User: The target is a STAS domain-containing protein from Marinospirillum.

Target sequence: MSYTLESNCLKLEAICGVEEAEEIHEKLLEDPELHLDLSACEHLHAAVFQALLRQPRPIKRAATDSFIKRWLQPQLEKALAEANRD

Starting nanobody, numbered sequentially: QVQLVETGGGLVQAGGSLRLSCVASGGTFRTLPMGWFRQAPGKERDFVAGINVEFGVIYYQDSVKGRFTISRDNAKNTVYLQMNSLKPEDTAVYYCKAIVEDLSGRYSAYSVWGRGTLVTVSS

Predicted structure:
Amino acid sequence: MSYTLESNCLKLEAICGVEEAEEIHEKLLEDPELHLDLSACEHLHAAVFQALLRQPRPIKRAATDSFIKRWLQPQLEKALAEANRD
Amino acid sequence: QVQLVETGGGLVQAGGSLRLSCVASGGTFRTLPMGWFRQAPGKERDFVAGINVEFGVIYYQDSVKGRFTISRDNAKNTVYLQMNSLKPEDTAVYYCKAIVEDLSGRYSAYSVWGRGTLVTVSS
């Protein structure tokens, strides 16, 4: 599995491929309180990244992969900030 | 299974240049992100440069920006690292990493590392 559900946290693991994008999106919709753990993620397919952008969440554990940390995580953080109407 | 082989390492004087190559081979596959990492003696493996073609991005560690250039030849499944203005601090084993998509009927992806190539920069 390319993700694990923990207490209040969606942990993305290793390689999150295109075939998992819809399932990840559905898990986020089912539980609006889920946070993200990106610390074990090596690669996010663009479709998975778009699913995360559509349901922005706080990041409990930051990415360690250089591309995700430098390029994708800041965009997810911005999407969350923009989704906050207050 | 896919293997990565780095070449082009060696001994060079400070201020010199080297070009590293990393060739991916073995089976039917597509490489997605590819990049270079390095490990100096007694240190952890550290990111150097990467190409993520899925997002259209080339990116560098700050300490090599402007001196190193990563490029890719898709037809050859090869990534290059042109290293200019080398400093003794660049001395390390340089590793290639790729995320590889298996094009057989299972549609799986996995990461793979090369064995590394030694770069030594003398003062």

Expert: All structures and outcomes here come from computation, and none is measured in an experiment.

User: Does the nanobody edit I58→L leave binding unchanged?

Expert: Yes, predicted binding is about the same. In CDR2, I58 has no steady contact with the target, and leucine only grazes the target's W71, so the swap probably has little to act on. The starting nanobody remains the working design.

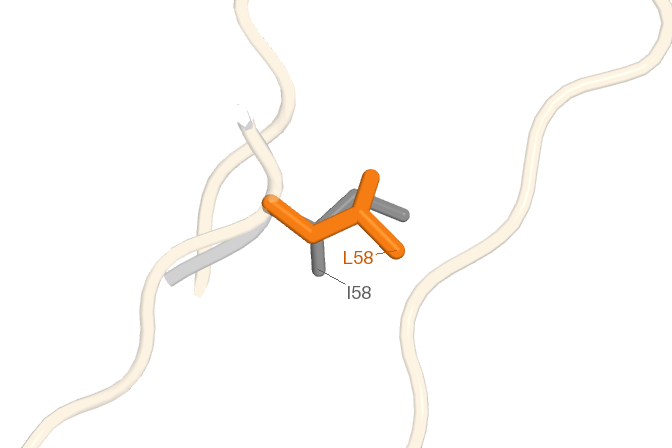
I58→L, with no target residue near enough to draw; close-ups show old side chains in gray, new ones in orange and target residues in blue. Dashes in these pictures mark polar contacts in a single prediction; some don't hold up in repeat predictions, and the text doesn't count them.

User: Is the V57→E variant a weaker or stronger partner for the target?

Expert: Weaker, the prediction says, so it is set aside. V57 in CDR2 rests against the target's F67 and W71, while the variant has no reliable pose. A charge may be a poor substitute for valine beside those rings, at least in this design.

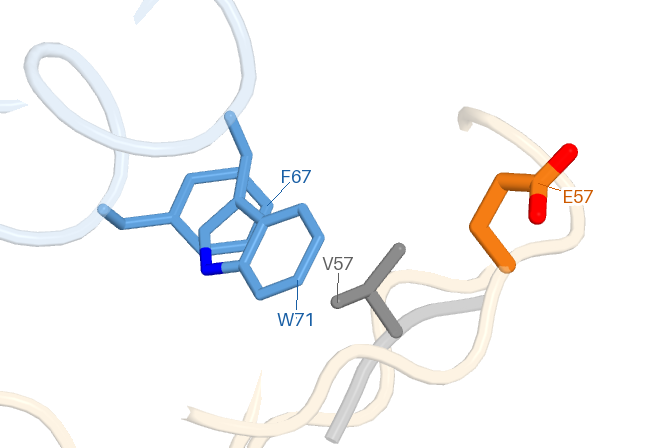
V57→E with target residues F67 and W71.

User: Would you keep the N52→K variant or drop it?

Expert: Drop it; predicted binding suffers badly. N52 in CDR2 lies against the target's F67, and with lysine the complex cannot be placed confidently. A long, charged side chain plausibly fits poorly where a compact, neutral one meets the ring.

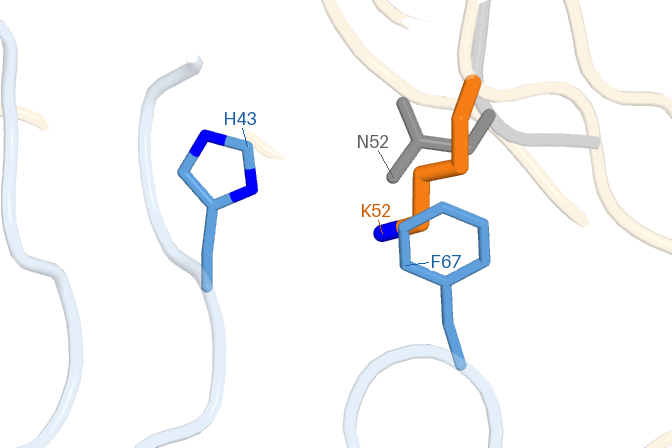
N52→K with target residues H43 and F67.

User: Do P33→D, V57→E and D102→R together leave binding unchanged?

Expert: No, predicted binding goes up, and this becomes the working design. In CDR1, P33 leaned on the target's H43, whereas D33 just brushes its F67. E57 lies against F67 and W71 as valine did, and position 102 in CDR3 has no steady contact either way.

The binder's L32 now meets the target's H43, and its Y107 reaches E19. Its E54 stops packing against A46, and its Y60 loses a backbone hydrogen bond to R70. No single edit can take the credit, but since V57→E alone fared worse, its effect may depend on its companions or be outweighed by them.

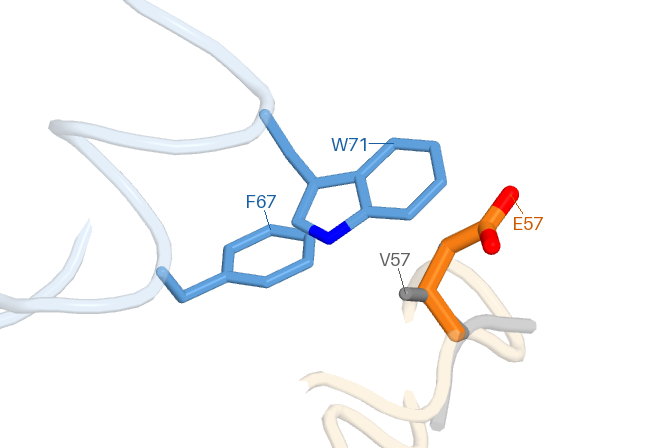
V57→E with target residues F67 and W71.

User: Is the S111→D variant a weaker or stronger partner?

Expert: Much weaker, by the prediction, and it is discarded. S111 in CDR3 hydrogen-bonds to the target's E42. Aspartate would put one negative charge beside another, which may be why no dependable pose emerges.

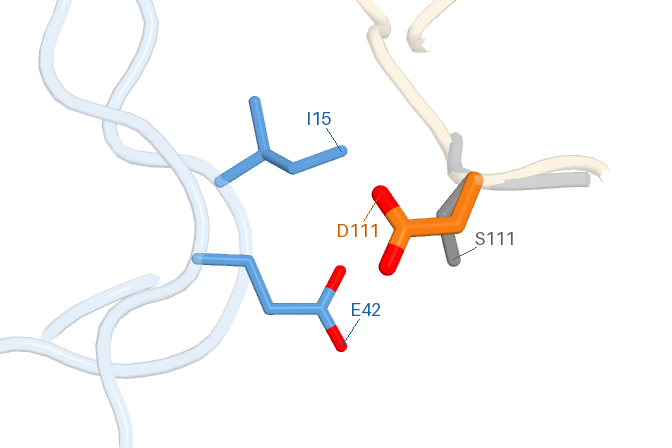
S111→D overlaid on the earlier pose, with target residues I15 and E42.

User: Would you keep or drop a variant with L32→Y, Y107→F and Y110→F?

Expert: Drop it; modelled binding falls sharply. In the working design, L32 touches the target's H43, while in CDR3, Y107 rests on its E19 and Y110 skims its I15. The variant adds bulk at 32 and removes two hydroxyls, but its pose is uncertain and the blame cannot be divided.

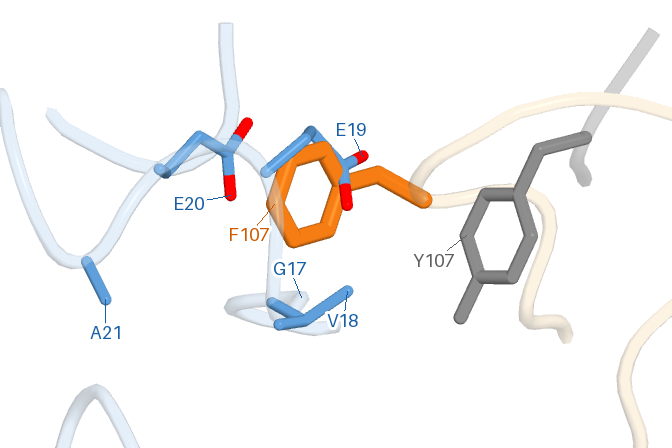
Y107→F overlaid on the earlier pose, with target residues including V18 and E19.

User: Does E57→M leave binding unchanged?

Expert: Yes, it is essentially unchanged in the prediction, so E57 stays. Methionine covers the target's F67 and W71 as glutamate does, while the binder's Y59 loses touch with W71. Removing the charge is apparently not enough to help.

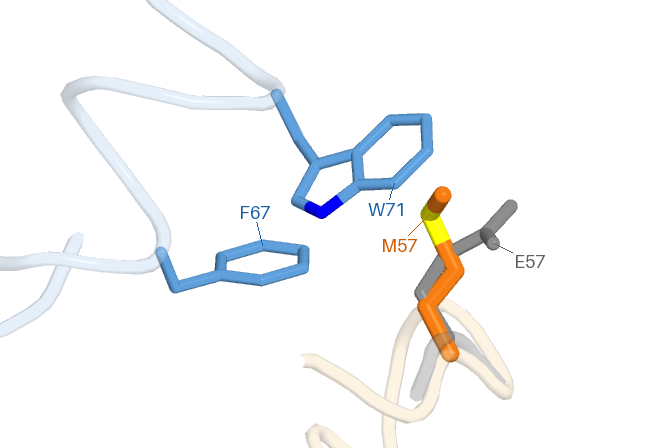
E57→M with target residues F67 and W71.

User: Do R30→S, L103→R and Y110→E make a weaker or stronger partner?

Expert: A far weaker one is predicted, with no trustworthy pose, so none is kept. R30 in CDR1 and L103 in CDR3 have no steady target contact, and Y110 only skims the target's I15. These sparse contacts do not explain the loss; altered loop shape or charge might.

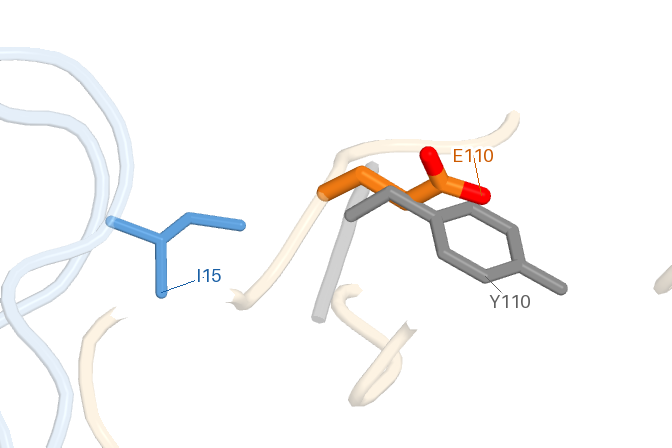
Y110→E overlaid on the earlier pose, with target residue I15.

User: Would you keep L32→S or drop it?

Expert: Drop it; computed binding suffers severely, and the pose becomes uncertain. Leucine supplies a nonpolar surface against the target's H43. Serine is probably too small and polar to replace that contact or support CDR1 in the same way.

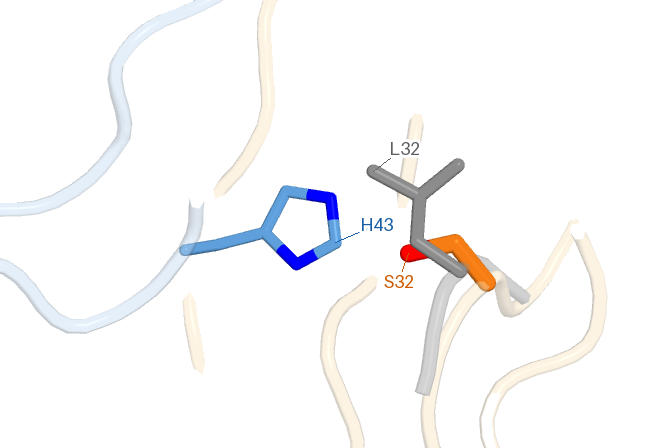
L32→S overlaid on the earlier pose, with target residue H43.

User: Does E54→S leave binding unchanged?

Expert: No, predicted binding goes down, so E54 stays. This CDR2 glutamate hydrogen-bonds to the target's H43, H45 and A46 backbone. Serine keeps the backbone bond and still touches H45, but loses both histidine bonds, presumably for lack of reach and charge.

The pose also shifts. The binder's framework gains a salt bridge from D46 to the target's R70, and F47 gains contacts with S66 and F67. However, the binder's L32 leaves H43, and its N52 and F55 leave F67.

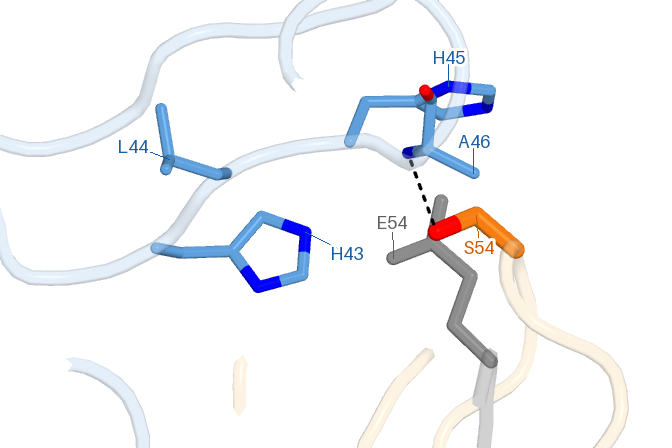
E54→S with target residues H43, L44, H45 and A46.

User: Is the E54→Y variant a weaker or stronger partner?

Expert: Far weaker, the modelling suggests, and it is dropped. No convincing pose replaces glutamate's hydrogen-bond network. With both a small and a large neutral residue faring worse, the carboxylate seems particularly suited to the target's H43 and H45.

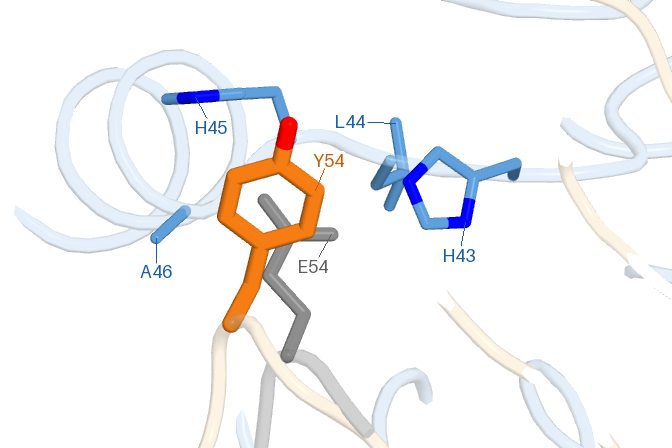
E54→Y with target residues H43, L44, H45 and A46.

User: Would you keep I99→T or drop it?

Expert: Drop it; predicted binding falls a long way. I99 in CDR3 sits against the target's I15 and H43, and the variant has no settled pose. Threonine is also branched, but smaller and more polar, so it likely fills that space poorly.

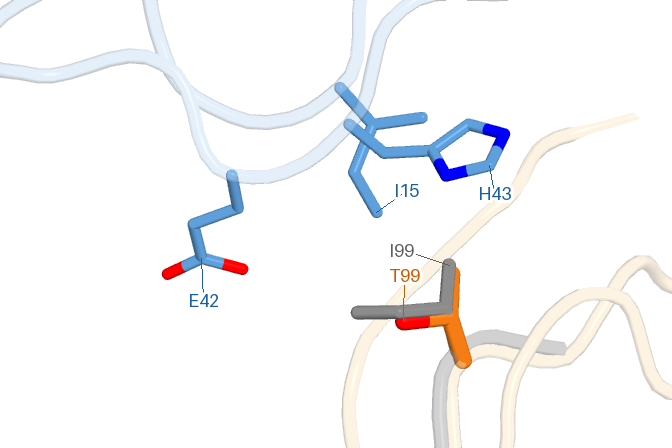
I99→T overlaid on the earlier pose, with target residues I15, E42 and H43.

User: Does S111→R leave binding unchanged?

Expert: No, predicted binding goes up, and R111 joins the working design. The hydrogen bond to the target's E42 becomes a salt bridge, and the binder's Y107 gains contact with the target's V18. Alongside the aspartate result, this suggests that complementing E42's charge matters.

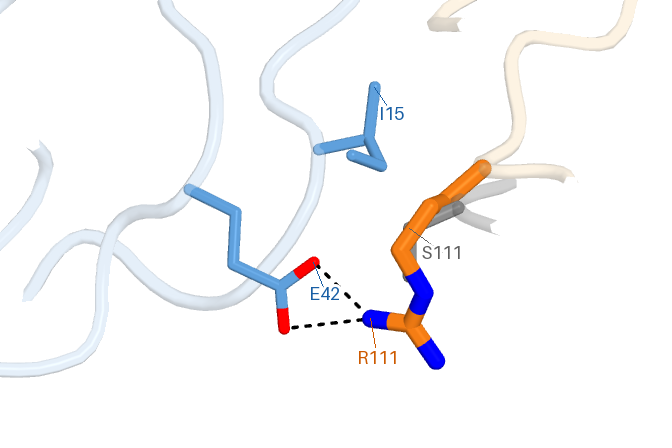
S111→R with target residues I15 and E42.

User: Is the E57→I variant a weaker or stronger partner?

Expert: Stronger, according to the prediction, so I57 is carried forward. It meets the same target residues, F67 and W71, and the binder's framework D62 gains a salt bridge to the target's R70. Since methionine made no clear difference earlier, isoleucine's compact, branched shape may matter as well as its nonpolar character.

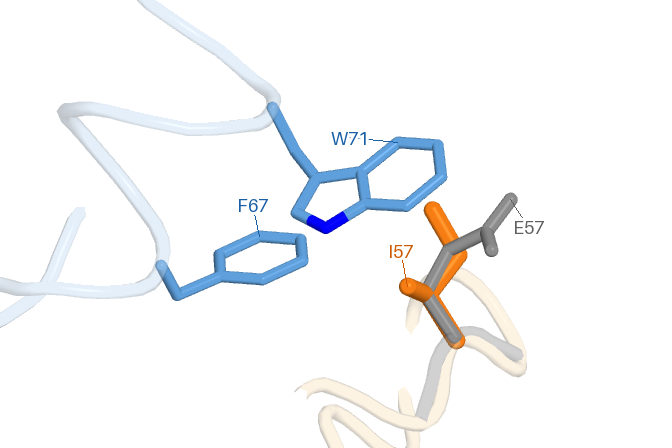
E57→I with target residues F67 and W71.

User: Would you keep or drop a variant with F55→L, Y110→W and R111→Y?

Expert: Drop it; predicted binding suffers greatly, and the pose shifts. F55 in CDR2 nestles among the target's A46, F49, F67 and L72, whereas L55 touches A79 instead. Position 110 goes from skimming the target's I15 to skimming its A46. Y111 gives up the E42 salt bridge, hydrogen-bonding to the target's L44 backbone and resting on H45 and A46.

The binder's F47 moves from the target's S66 to W71, its N52 leaves F67, and its E54 loses the bond to H43. Several likely anchors go at once, so no edit can be singled out.

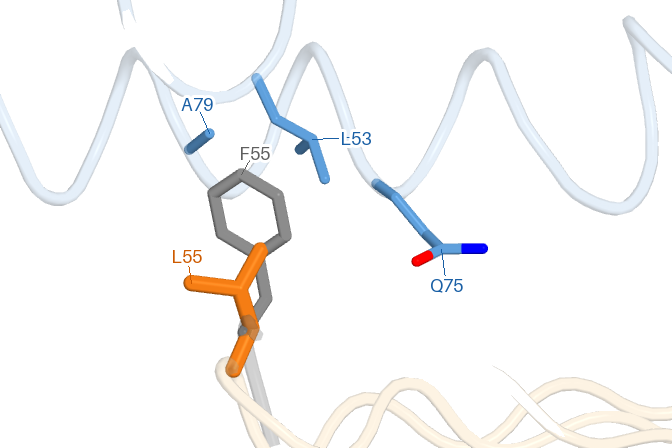
F55→L with the old binder overlaid on the new pose, and target residues L53, Q75 and A79.

User: Does R111→F leave binding unchanged?

Expert: No, modelled binding drops steeply, so R111 stays. Phenylalanine can offer the target's E42 neither a salt bridge nor serine's hydrogen bond, which plausibly accounts for the lack of a reliable pose.

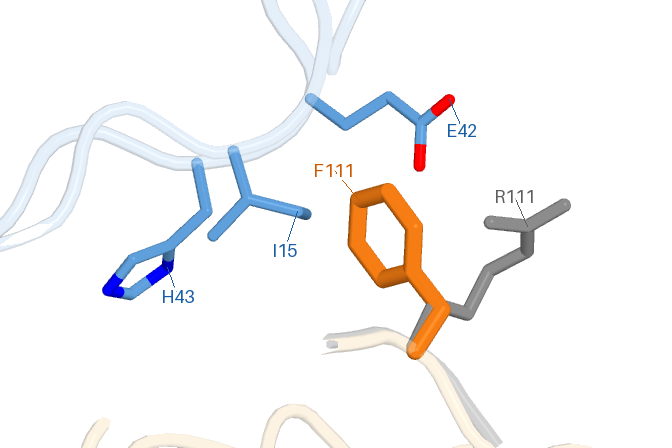
R111→F overlaid on the earlier pose, with target residues I15, E42 and H43.

User: Is the Y110→L variant a weaker or stronger partner?

Expert: Weaker, in the prediction, so Y110 stays. Both side chains only graze the target's I15, which leaves the difference unexplained. Tyrosine may help hold CDR3 in shape.

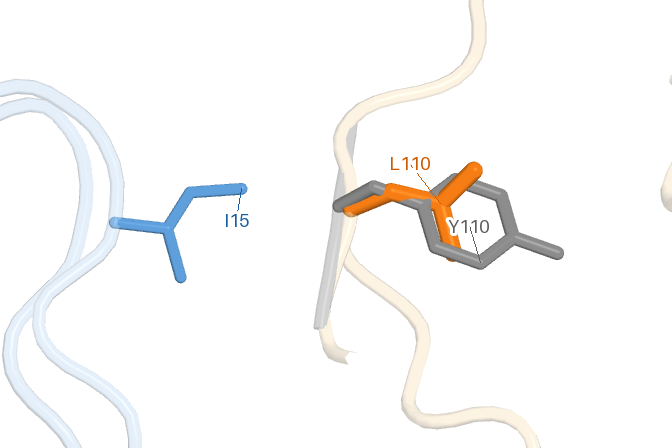
Y110→L with target residue I15.

User: Would you keep or drop a variant with L32→I, N52→D and I99→F?

Expert: Drop it; computed binding is far poorer, with no dependable pose. In the working design, L32 touches the target's H43 and H45, N52 its F67, and I99 its I15 and H43. Changed branching, a new charge or added bulk could each disturb these fits.

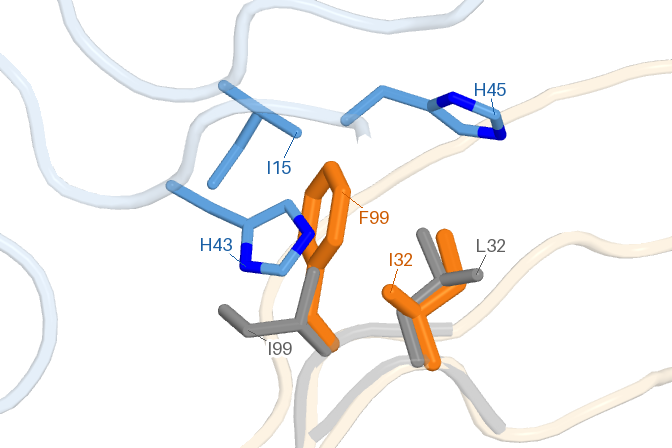
I99→F and L32→I overlaid on the earlier pose, with target residues I15, H43 and H45.

User: Do I57→W, Y107→V and A109→M leave binding unchanged?

Expert: No, predicted binding goes far down, and the edits are discarded. I57 rests on the target's F67 and W71. Y107 lies against its V18 and E19 and hydrogen-bonds to the V18 backbone, while A109 in CDR3 just brushes its I15. Valine cannot make that side-chain bond, and the larger residues may crowd the interface, but the uncertain pose leaves the cause open.

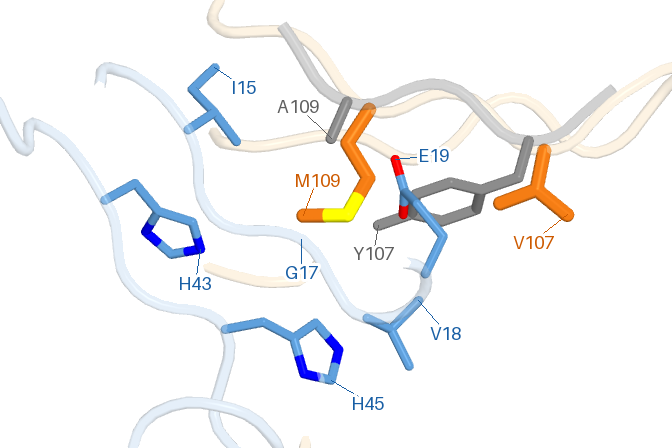
A109→M and Y107→V with target residues including I15, V18 and E19.

User: Which design is best overall, and what does this target want from a binder?

Expert: The best is the working design, carrying P33→D, V57→I, D102→R and S111→R. It is predicted to bind far better than the start, with a confidently modelled interface.

Final sequence: QVQLVETGGGLVQAGGSLRLSCVASGGTFRTLDMGWFRQAPGKERDFVAGINVEFGIIYYQDSVKGRFTISRDNAKNTVYLQMNSLKPEDTAVYYCKAIVERLSGRYSAYRVWGRGTLVTVSS

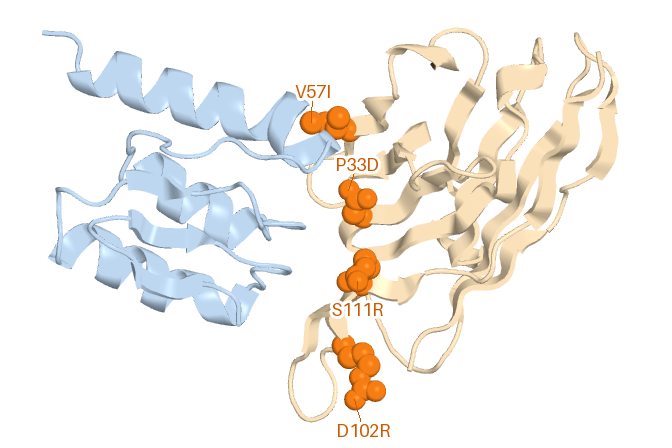
The whole final complex, with the target pale blue, the binder pale orange and side chains that differ from the start as orange spheres.

The predictions favor covering the target's helical patch around F67 and W71 with branched, nonpolar I57 and aromatic F55, though F55 is never edited alone. Compact, neutral N52 adjoins them, with the binder's F47 and Y59 against the target's S66 and its D62 paired with R70.

Along the target's loop from E42 to H45, they favor a positive residue at binder position 111 facing E42, glutamate at 54 bonding to both histidines, and aliphatic side chains at 32 and 99 against H43. The binder's Y107 extends the interface to the target's V18 and E19.

They disfavor an acid or phenylalanine at binder position 111, lysine at 52, serine or tyrosine at 54, and small polar residues at 32 or 99. They also favor keeping Y110, even though it has so little contact with the target.